Mutating a nanobody against a UTRA domain

The target was a UTRA domain-containing protein from Streptosporangiaceae.

Target sequence: MESNRRGQAYLTNPEIDSPGELVEAGAVALPNRVATLLDAQPKSRAFLRRHIVIRDGEPTELVSLWLPLELSEGTDLTSGEPLPQGIREHLQARKSVRFDHIVEQITARMPTAGEAKQLGMPKNVPLLAVFGAVRNASGRPLVVVEALLPADRHELEDAYPVT

Starting nanobody: QVQLVESGGGSVQPGESLRLSCQASGRTDNILYMAWYRQAPGKQRELVARIGSEGAEIYGDSAWGRFTISRDNTRNTVYLQMTSLNVEDTAVYYCNGRFYKGDSPTEYEDYWGRGTQVTVSS

Here is the predicted structure of the unmutated complex.
Amino acid sequence: MESNRRGQAYLTNPEIDSPGELVEAGAVALPNRVATLLDAQPKSRAFLRRHIVIRDGEPTELVSLWLPLELSEGTDLTSGEPLPQGIREHLQARKSVRFDHIVEQITARMPTAGEAKQLGMPKNVPLLAVFGAVRNASGRPLVVVEALLPADRHELEDAYPVT
Amino acid sequence: QVQLVESGGGSVQPGESLRLSCQASGRTDNILYMAWYRQAPGKQRELVARIGSEGAEIYGDSAWGRFTISRDNTRNTVYLQMTSLNVEDTAVYYCNGRFYKGDSPTEYEDYWGRGTQVTVSS
């Protein structure tokens, strides 16, 4: 059973402390869903940072950070190396960006062949796809975090008061 | 095993263009990323450009705006298109690739080509 507040941890924890590997980094065309979440034009380019998380020698999740190119330019995000600090702290220091809240959406889909290979999972097992759209105080989207969780290895739990 | 072979280096005048190629052979179905590095005499090796398996591109500061990395998956070949060359671009250019080790989804191995010389002189 895992906390449903995954986006906050991915943004605040130093990347060098993440168990696993930074497997993709660079400018790439946005997938349609991410473009919508960033209020960006379809197929516009953004900066991607993608980690495979490995626990006990096994891949557990694939985490993608998507951000507009104007936020990545002039930062250490463009180095292709794991960041020694959290993304939130880094962007605040270099770009004066402040994260206010996260809007989280959860859906399911089948993995691509590449995702199944990276995650060491069967192609007939679905992914839980967790999208966290990070917004500033005025509600402008800043960053999207996408976590891909093999459904046979993860169960999301959320506890909240009943009013 | 993977082998990386660079080609396309040579001598050019300032302002001219060159296209470098790096062909990967052997077990190439496990590519994580491919990159170009360069090393000028007396300097440290530096990243020029990198392209990931999903096509994500990174450029080093010296390459930004002038160089373009691309990949032809059918030929297992990565290219570096260099334009507006100047004397400071004189270096040995190395192809680098990071691949999954064997069938492991969690272990990786780096491979390097032997390099190709680029000389820019008036």

None of these nanobodies was made or assayed, so every structure and binding effect is a prediction.

1. The first design was D29E/R50D. Nanobody D29 made a backbone hydrogen bond with target K117, while nanobody R50 grazed target A25 and G80. The pair was predicted to diminish binding sharply. No reliable binding pose emerged; the charge reversal was a plausible cause, but was not tested alone.

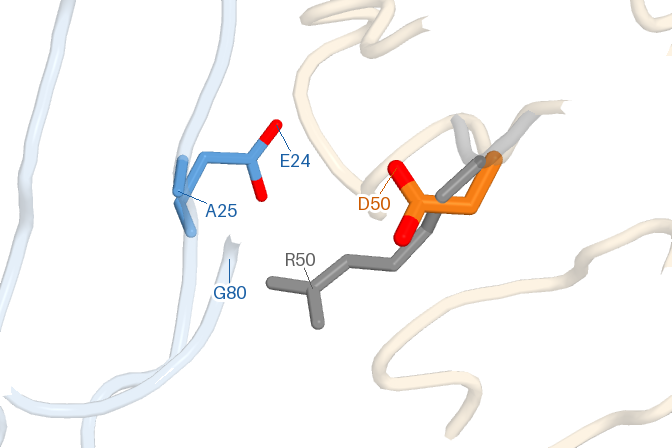
R50D overlaid on the baseline pose near target E24, A25 and G80, with the old side chain gray, the new orange and the target blue. Here and below, any dashes link polar atoms that lie close in one sampled model; some don't hold up in repeat predictions, and the text doesn't count them.

2. D29N/L32I changed the nanobody's hydrogen-bonding partner for target K117 and a leucine resting on target V23. The modelled interface deteriorated. Both new residues made only glancing contact, suggesting that even similar side chains fitted differently here.

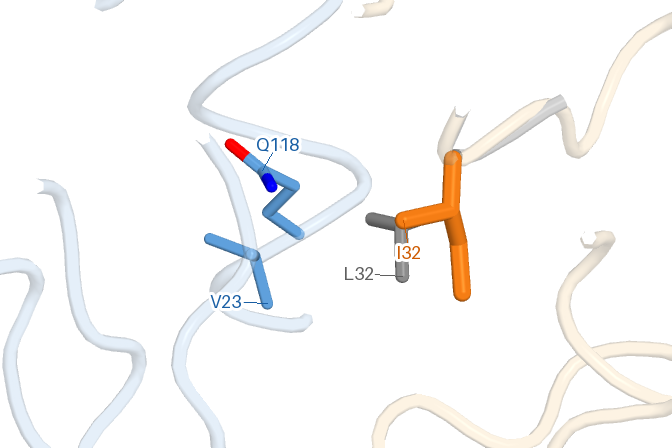
L32I beside target V23 and Q118.

3. E54K/I58V replaced a glutamate with a backbone hydrogen bond to target E24 and an isoleucine lying against target A25. This design was predicted to bind much worse. It had no dependable pose, so contacts could not explain the loss.

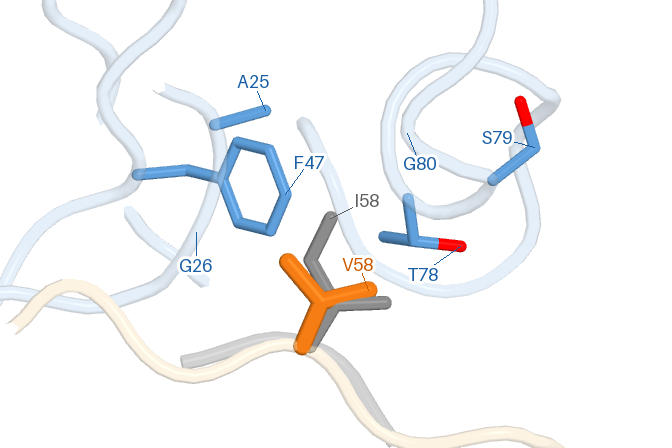
I58V overlaid on the baseline pose near target A25, F47 and T78.

4. R50Y/S53K altered the arginine near target A25 and G80, plus a serine that hydrogen-bonded to target E24. The mutations were expected to hurt badly. The nanobody could not be placed with confidence, perhaps because lysine did not fit the serine's space or because the arginine mattered.

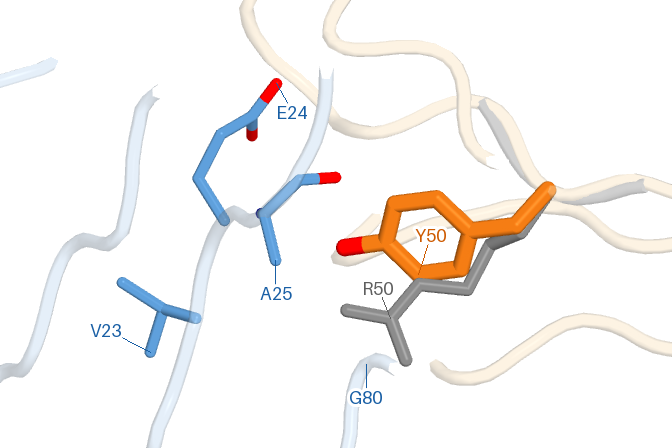
R50Y overlaid on the baseline pose near target E24, A25 and G80.

5. I58L/Y108F changed the residues resting on target A25 and E21, respectively. The modelled interface improved, and this became the baseline. Nanobody L58 reached target G26, F47 and T78, while F108 stayed against target E21. Nanobody E54 gained a salt bridge to target R50, though G55 lost its backbone bond to target E24. Leucine's branching may have suited the hydrophobic patch better, but either mutation could have contributed.

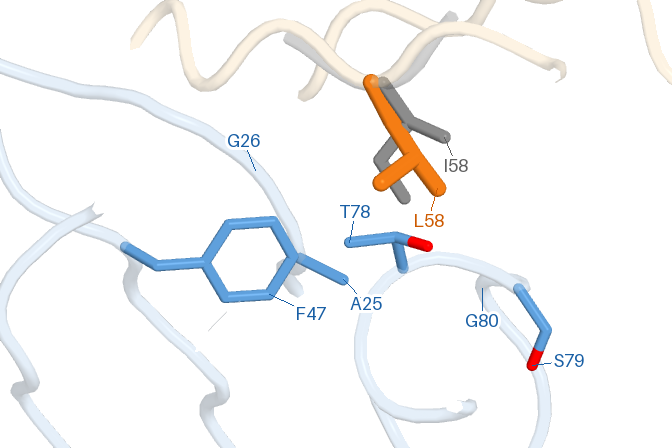
I58L among target A25, G26, F47 and T78.

6. D29W/L32W put tryptophans at the positions contacting target K117 and V23. The design was predicted to bind worse. W32 still leaned on target V23, but W29 lost the hydrogen bond, and a baseline salt bridge between nanobody R98 and target E21 disappeared. The added bulk apparently bought no useful packing.

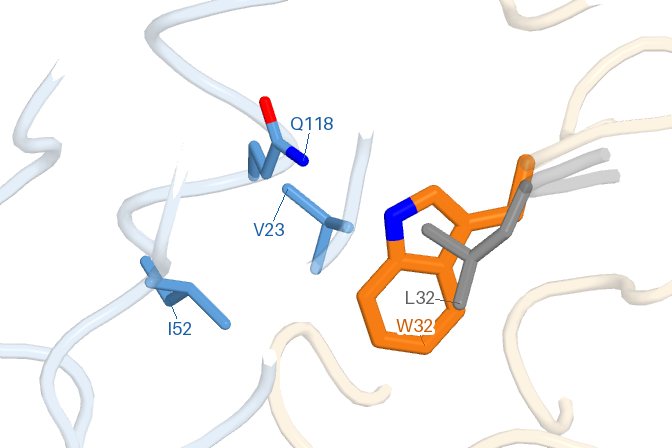
L32W beside target V23, I52 and Q118.

7. G55N/A56I enlarged a glycine that skimmed target E24 and A27, and an alanine that sat against target E24 and G26. Predicted binding was essentially unchanged, so the baseline stayed. I56 added contact with target V28, and nanobody R50 bonded to the backbone of target L22. However, N55 found no steady partner, nanobody positions 29, 56 and 57 lost backbone bonds, and E57 lost its salt bridge. Gains and losses seemed to cancel.

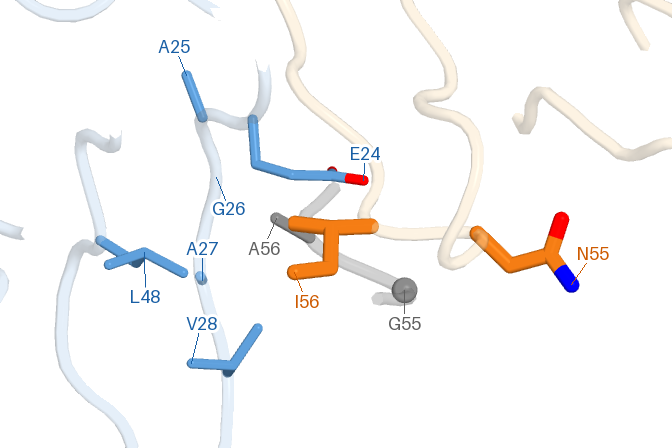
G55N/A56I beside target E24, G26, A27 and V28.

8. L32Y/E57D changed the leucine on target V23 and a glutamate that paired backbones with target A27 and formed a salt bridge with target R45. The mutations were predicted to diminish binding greatly. No trustworthy pose resulted. Aspartate kept the charge but may have lacked the reach, though the tyrosine could also have been responsible.

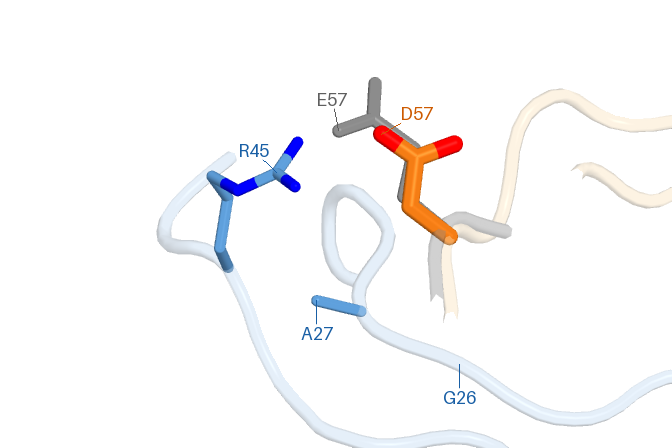
E57D overlaid on the baseline pose near target G26, A27 and R45.

9. R50F/E57Y put aromatic rings in place of the arginine bordering target L22 through A25 and G80, and the glutamate paired with target R45. This was expected to hurt severely. The pose became uncertain, as might follow from removing a salt bridge.

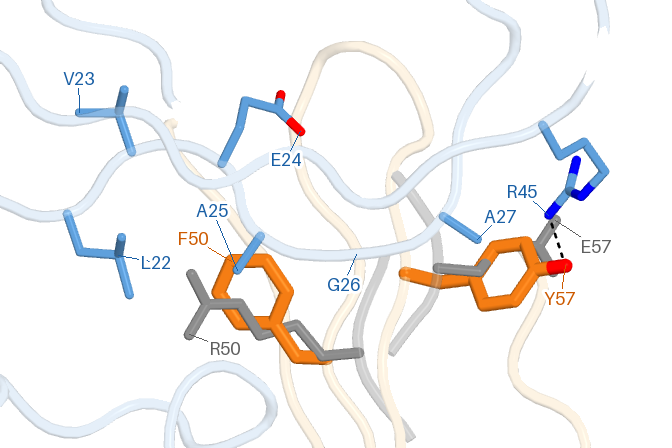
R50F/E57Y near target L22, A25, A27 and R45.

10. A56L/R98H replaced the alanine against target E24 and G26 and the arginine paired with target E21. The design was predicted to bind far worse, with no reliable pose. Since a bulky isoleucine had been tolerated at position 56, losing the arginine's salt bridge seemed the likelier cause.

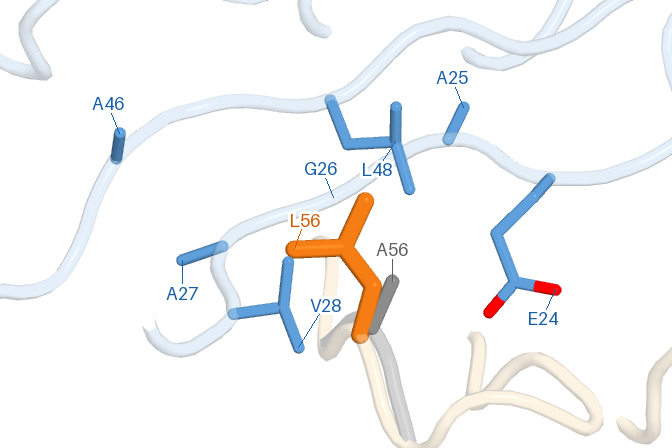
A56L overlaid on the baseline pose near target E24, G26 and V28.

11. L58Q/T106V changed the leucine on target G26, F47 and T78 and a threonine on target I54, E58 and P59. The modelled interface deteriorated markedly. Q58 touched target A25 and bonded to the T78 backbone but no longer packed against F47. V106 added target G57, while nanobody Y100 lost its hydrogen bond to target Q118. A polar amide was probably a poor substitute for leucine.

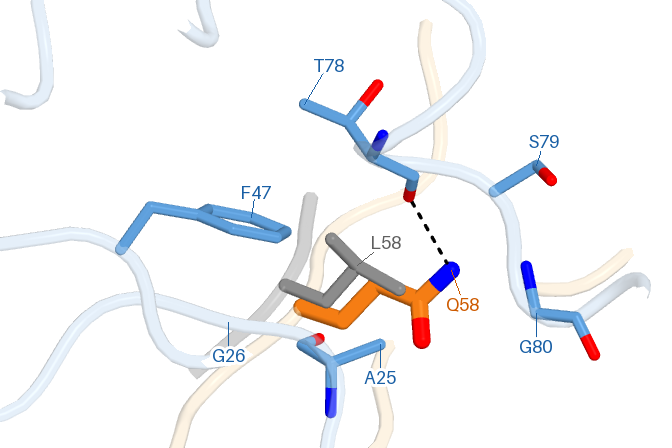
L58Q among target A25, G26, F47 and T78.

12. D29W/G52R replaced the aspartate bonded to target K117 and a glycine just brushing target E24. The pair was expected to hurt greatly, and no convincing pose emerged. D29W had appeared in the milder setback of design 6, so crowding by arginine was the stronger suspect, despite the nearby negative charge.

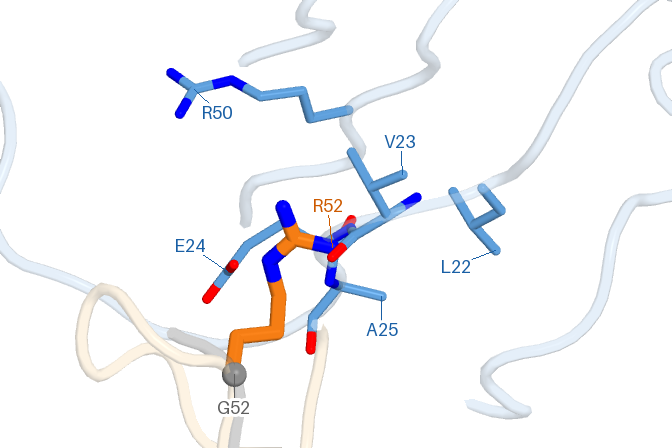
G52R overlaid on the baseline pose near target V23, E24 and R50.

13. E54S/T106V changed the glutamate contacting target E24 and R50, along with the threonine on target I54, E58 and P59. This was predicted to boost binding and became the baseline. Nanobody S54 kept the backbone bond and traded the salt bridge for hydrogen bonds to target E24 and R50, while V106 again added target G57. Nanobody D29 gained a salt bridge to target K117, and G55 regained its backbone bond. A small hydroxyl, able to donate and accept hydrogen bonds, seemed suited to these oppositely charged neighbours. Valine's presence here also pointed to L58Q as the problem in design 11.

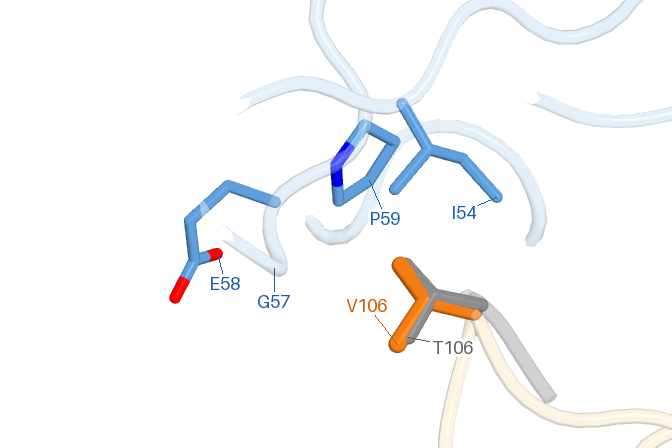
T106V against target I54, G57, E58 and P59.

14. E57H/F108H put histidines in place of the glutamate holding target A27 and R45 and the phenylalanine on target E21 and I54. The design was predicted to bind much worse. It had no dependable pose, plausibly because histidine supplied neither the negative charge nor an equally hydrophobic ring.

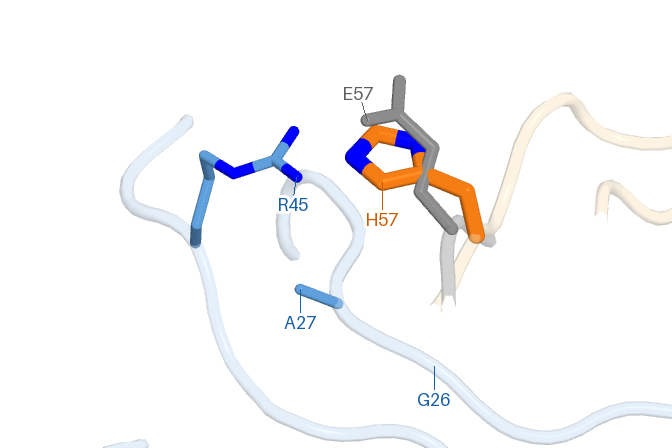
E57H overlaid on the baseline pose near target G26, A27 and R45.

15. S54K/L58N replaced the serine linking target E24 and R50 and the leucine on the target's F47 patch. The mutations were predicted to diminish binding steeply, leaving the pose unresolved. Both echoed earlier losses: lysine may have been repelled by target R50, and another amide probably sacrificed hydrophobic packing.

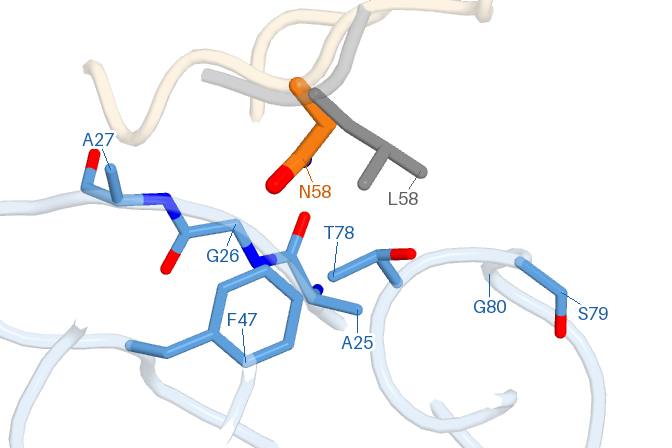
L58N overlaid on the baseline pose near target G26, F47 and T78.

16. S53T/A56G changed two residues with backbone bonds to target E24, the alanine also lying against target E24, G26 and V28. The modelled interface deteriorated. T53 lost its bond, G56 kept its bond but lost the packing, and nanobody L58 slipped off target G26. This loop appeared sensitive to differences as small as methyl groups.

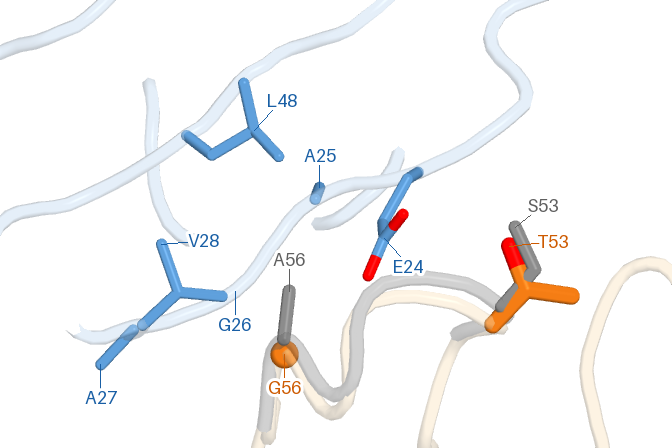
S53T/A56G beside target E24, G26 and V28.

17. N30G/Y100F replaced an asparagine that by now only grazed target K117 and a tyrosine hydrogen-bonded to target Q118. The design was predicted to bind better and became the baseline. F100 settled against target I52, K117 and Q118. Nanobody L32, Y33 and F108 gained packing on target Q118, V23 and I52, respectively, while nanobody D29 and G55 lost backbone bonds. Broader packing apparently outweighed the lost hydrogen bonds, though neither mutation was tested alone.

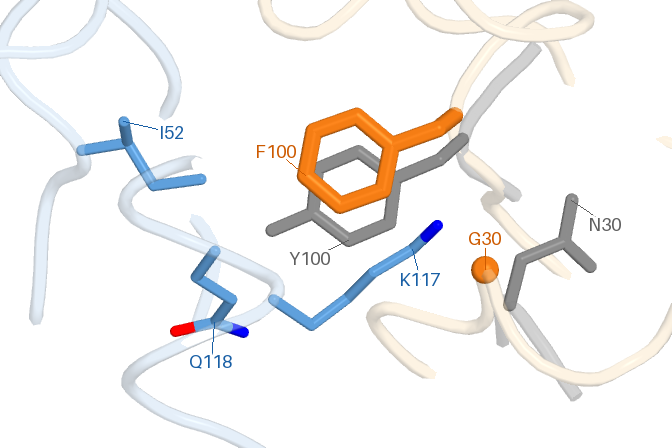
N30G/Y100F near target I52, K117 and Q118.

Design 17 was the best overall. It carried N30G/E54S/I58L/Y100F/T106V/Y108F and was predicted to bind far better than the starting nanobody.

Final sequence: QVQLVESGGGSVQPGESLRLSCQASGRTDGILYMAWYRQAPGKQRELVARIGSSGAELYGDSAWGRFTISRDNTRNTVYLQMTSLNVEDTAVYYCNGRFFKGDSPVEFEDYWGRGTQVTVSS

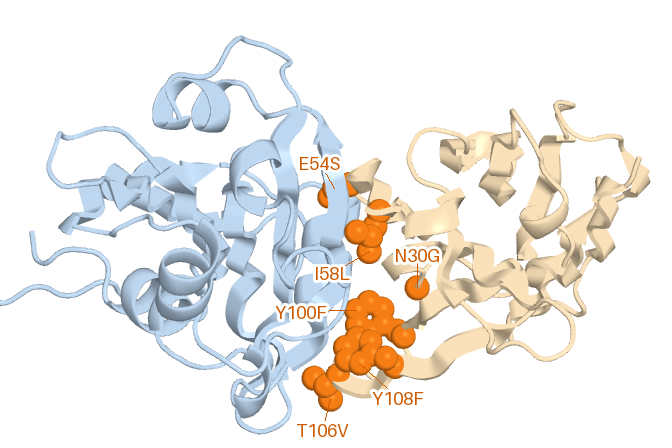
The final complex, with the target pale blue, the nanobody pale orange and side chains that differ from the start as orange spheres.

Against this target, the predictions favored a close fit between the nanobody's CDR2 loop and the target strand running from E21 to V28. That meant serines at nanobody positions 53 and 54 to hydrogen-bond with target E24, alanine at 56 for packing, glutamate at 57 for target A27 and R45, and leucine at 58 for the target's F47 patch. Nearby, nanobody L32 and Y33 covered target V23, and nanobody R50 bonded to the backbone of target G80. In CDR3, they favored arginine at 98 opposite target E21, with hydrophobic F100, P105, V106 and F108 spread over target I52, I54 and P59.

The predictions disfavored designs that replaced nanobody R50, E57 or R98, put long positive side chains at 52 through 54, or placed an amide at 58. Because every mutation came with a partner, these preferences for single positions remain inferences.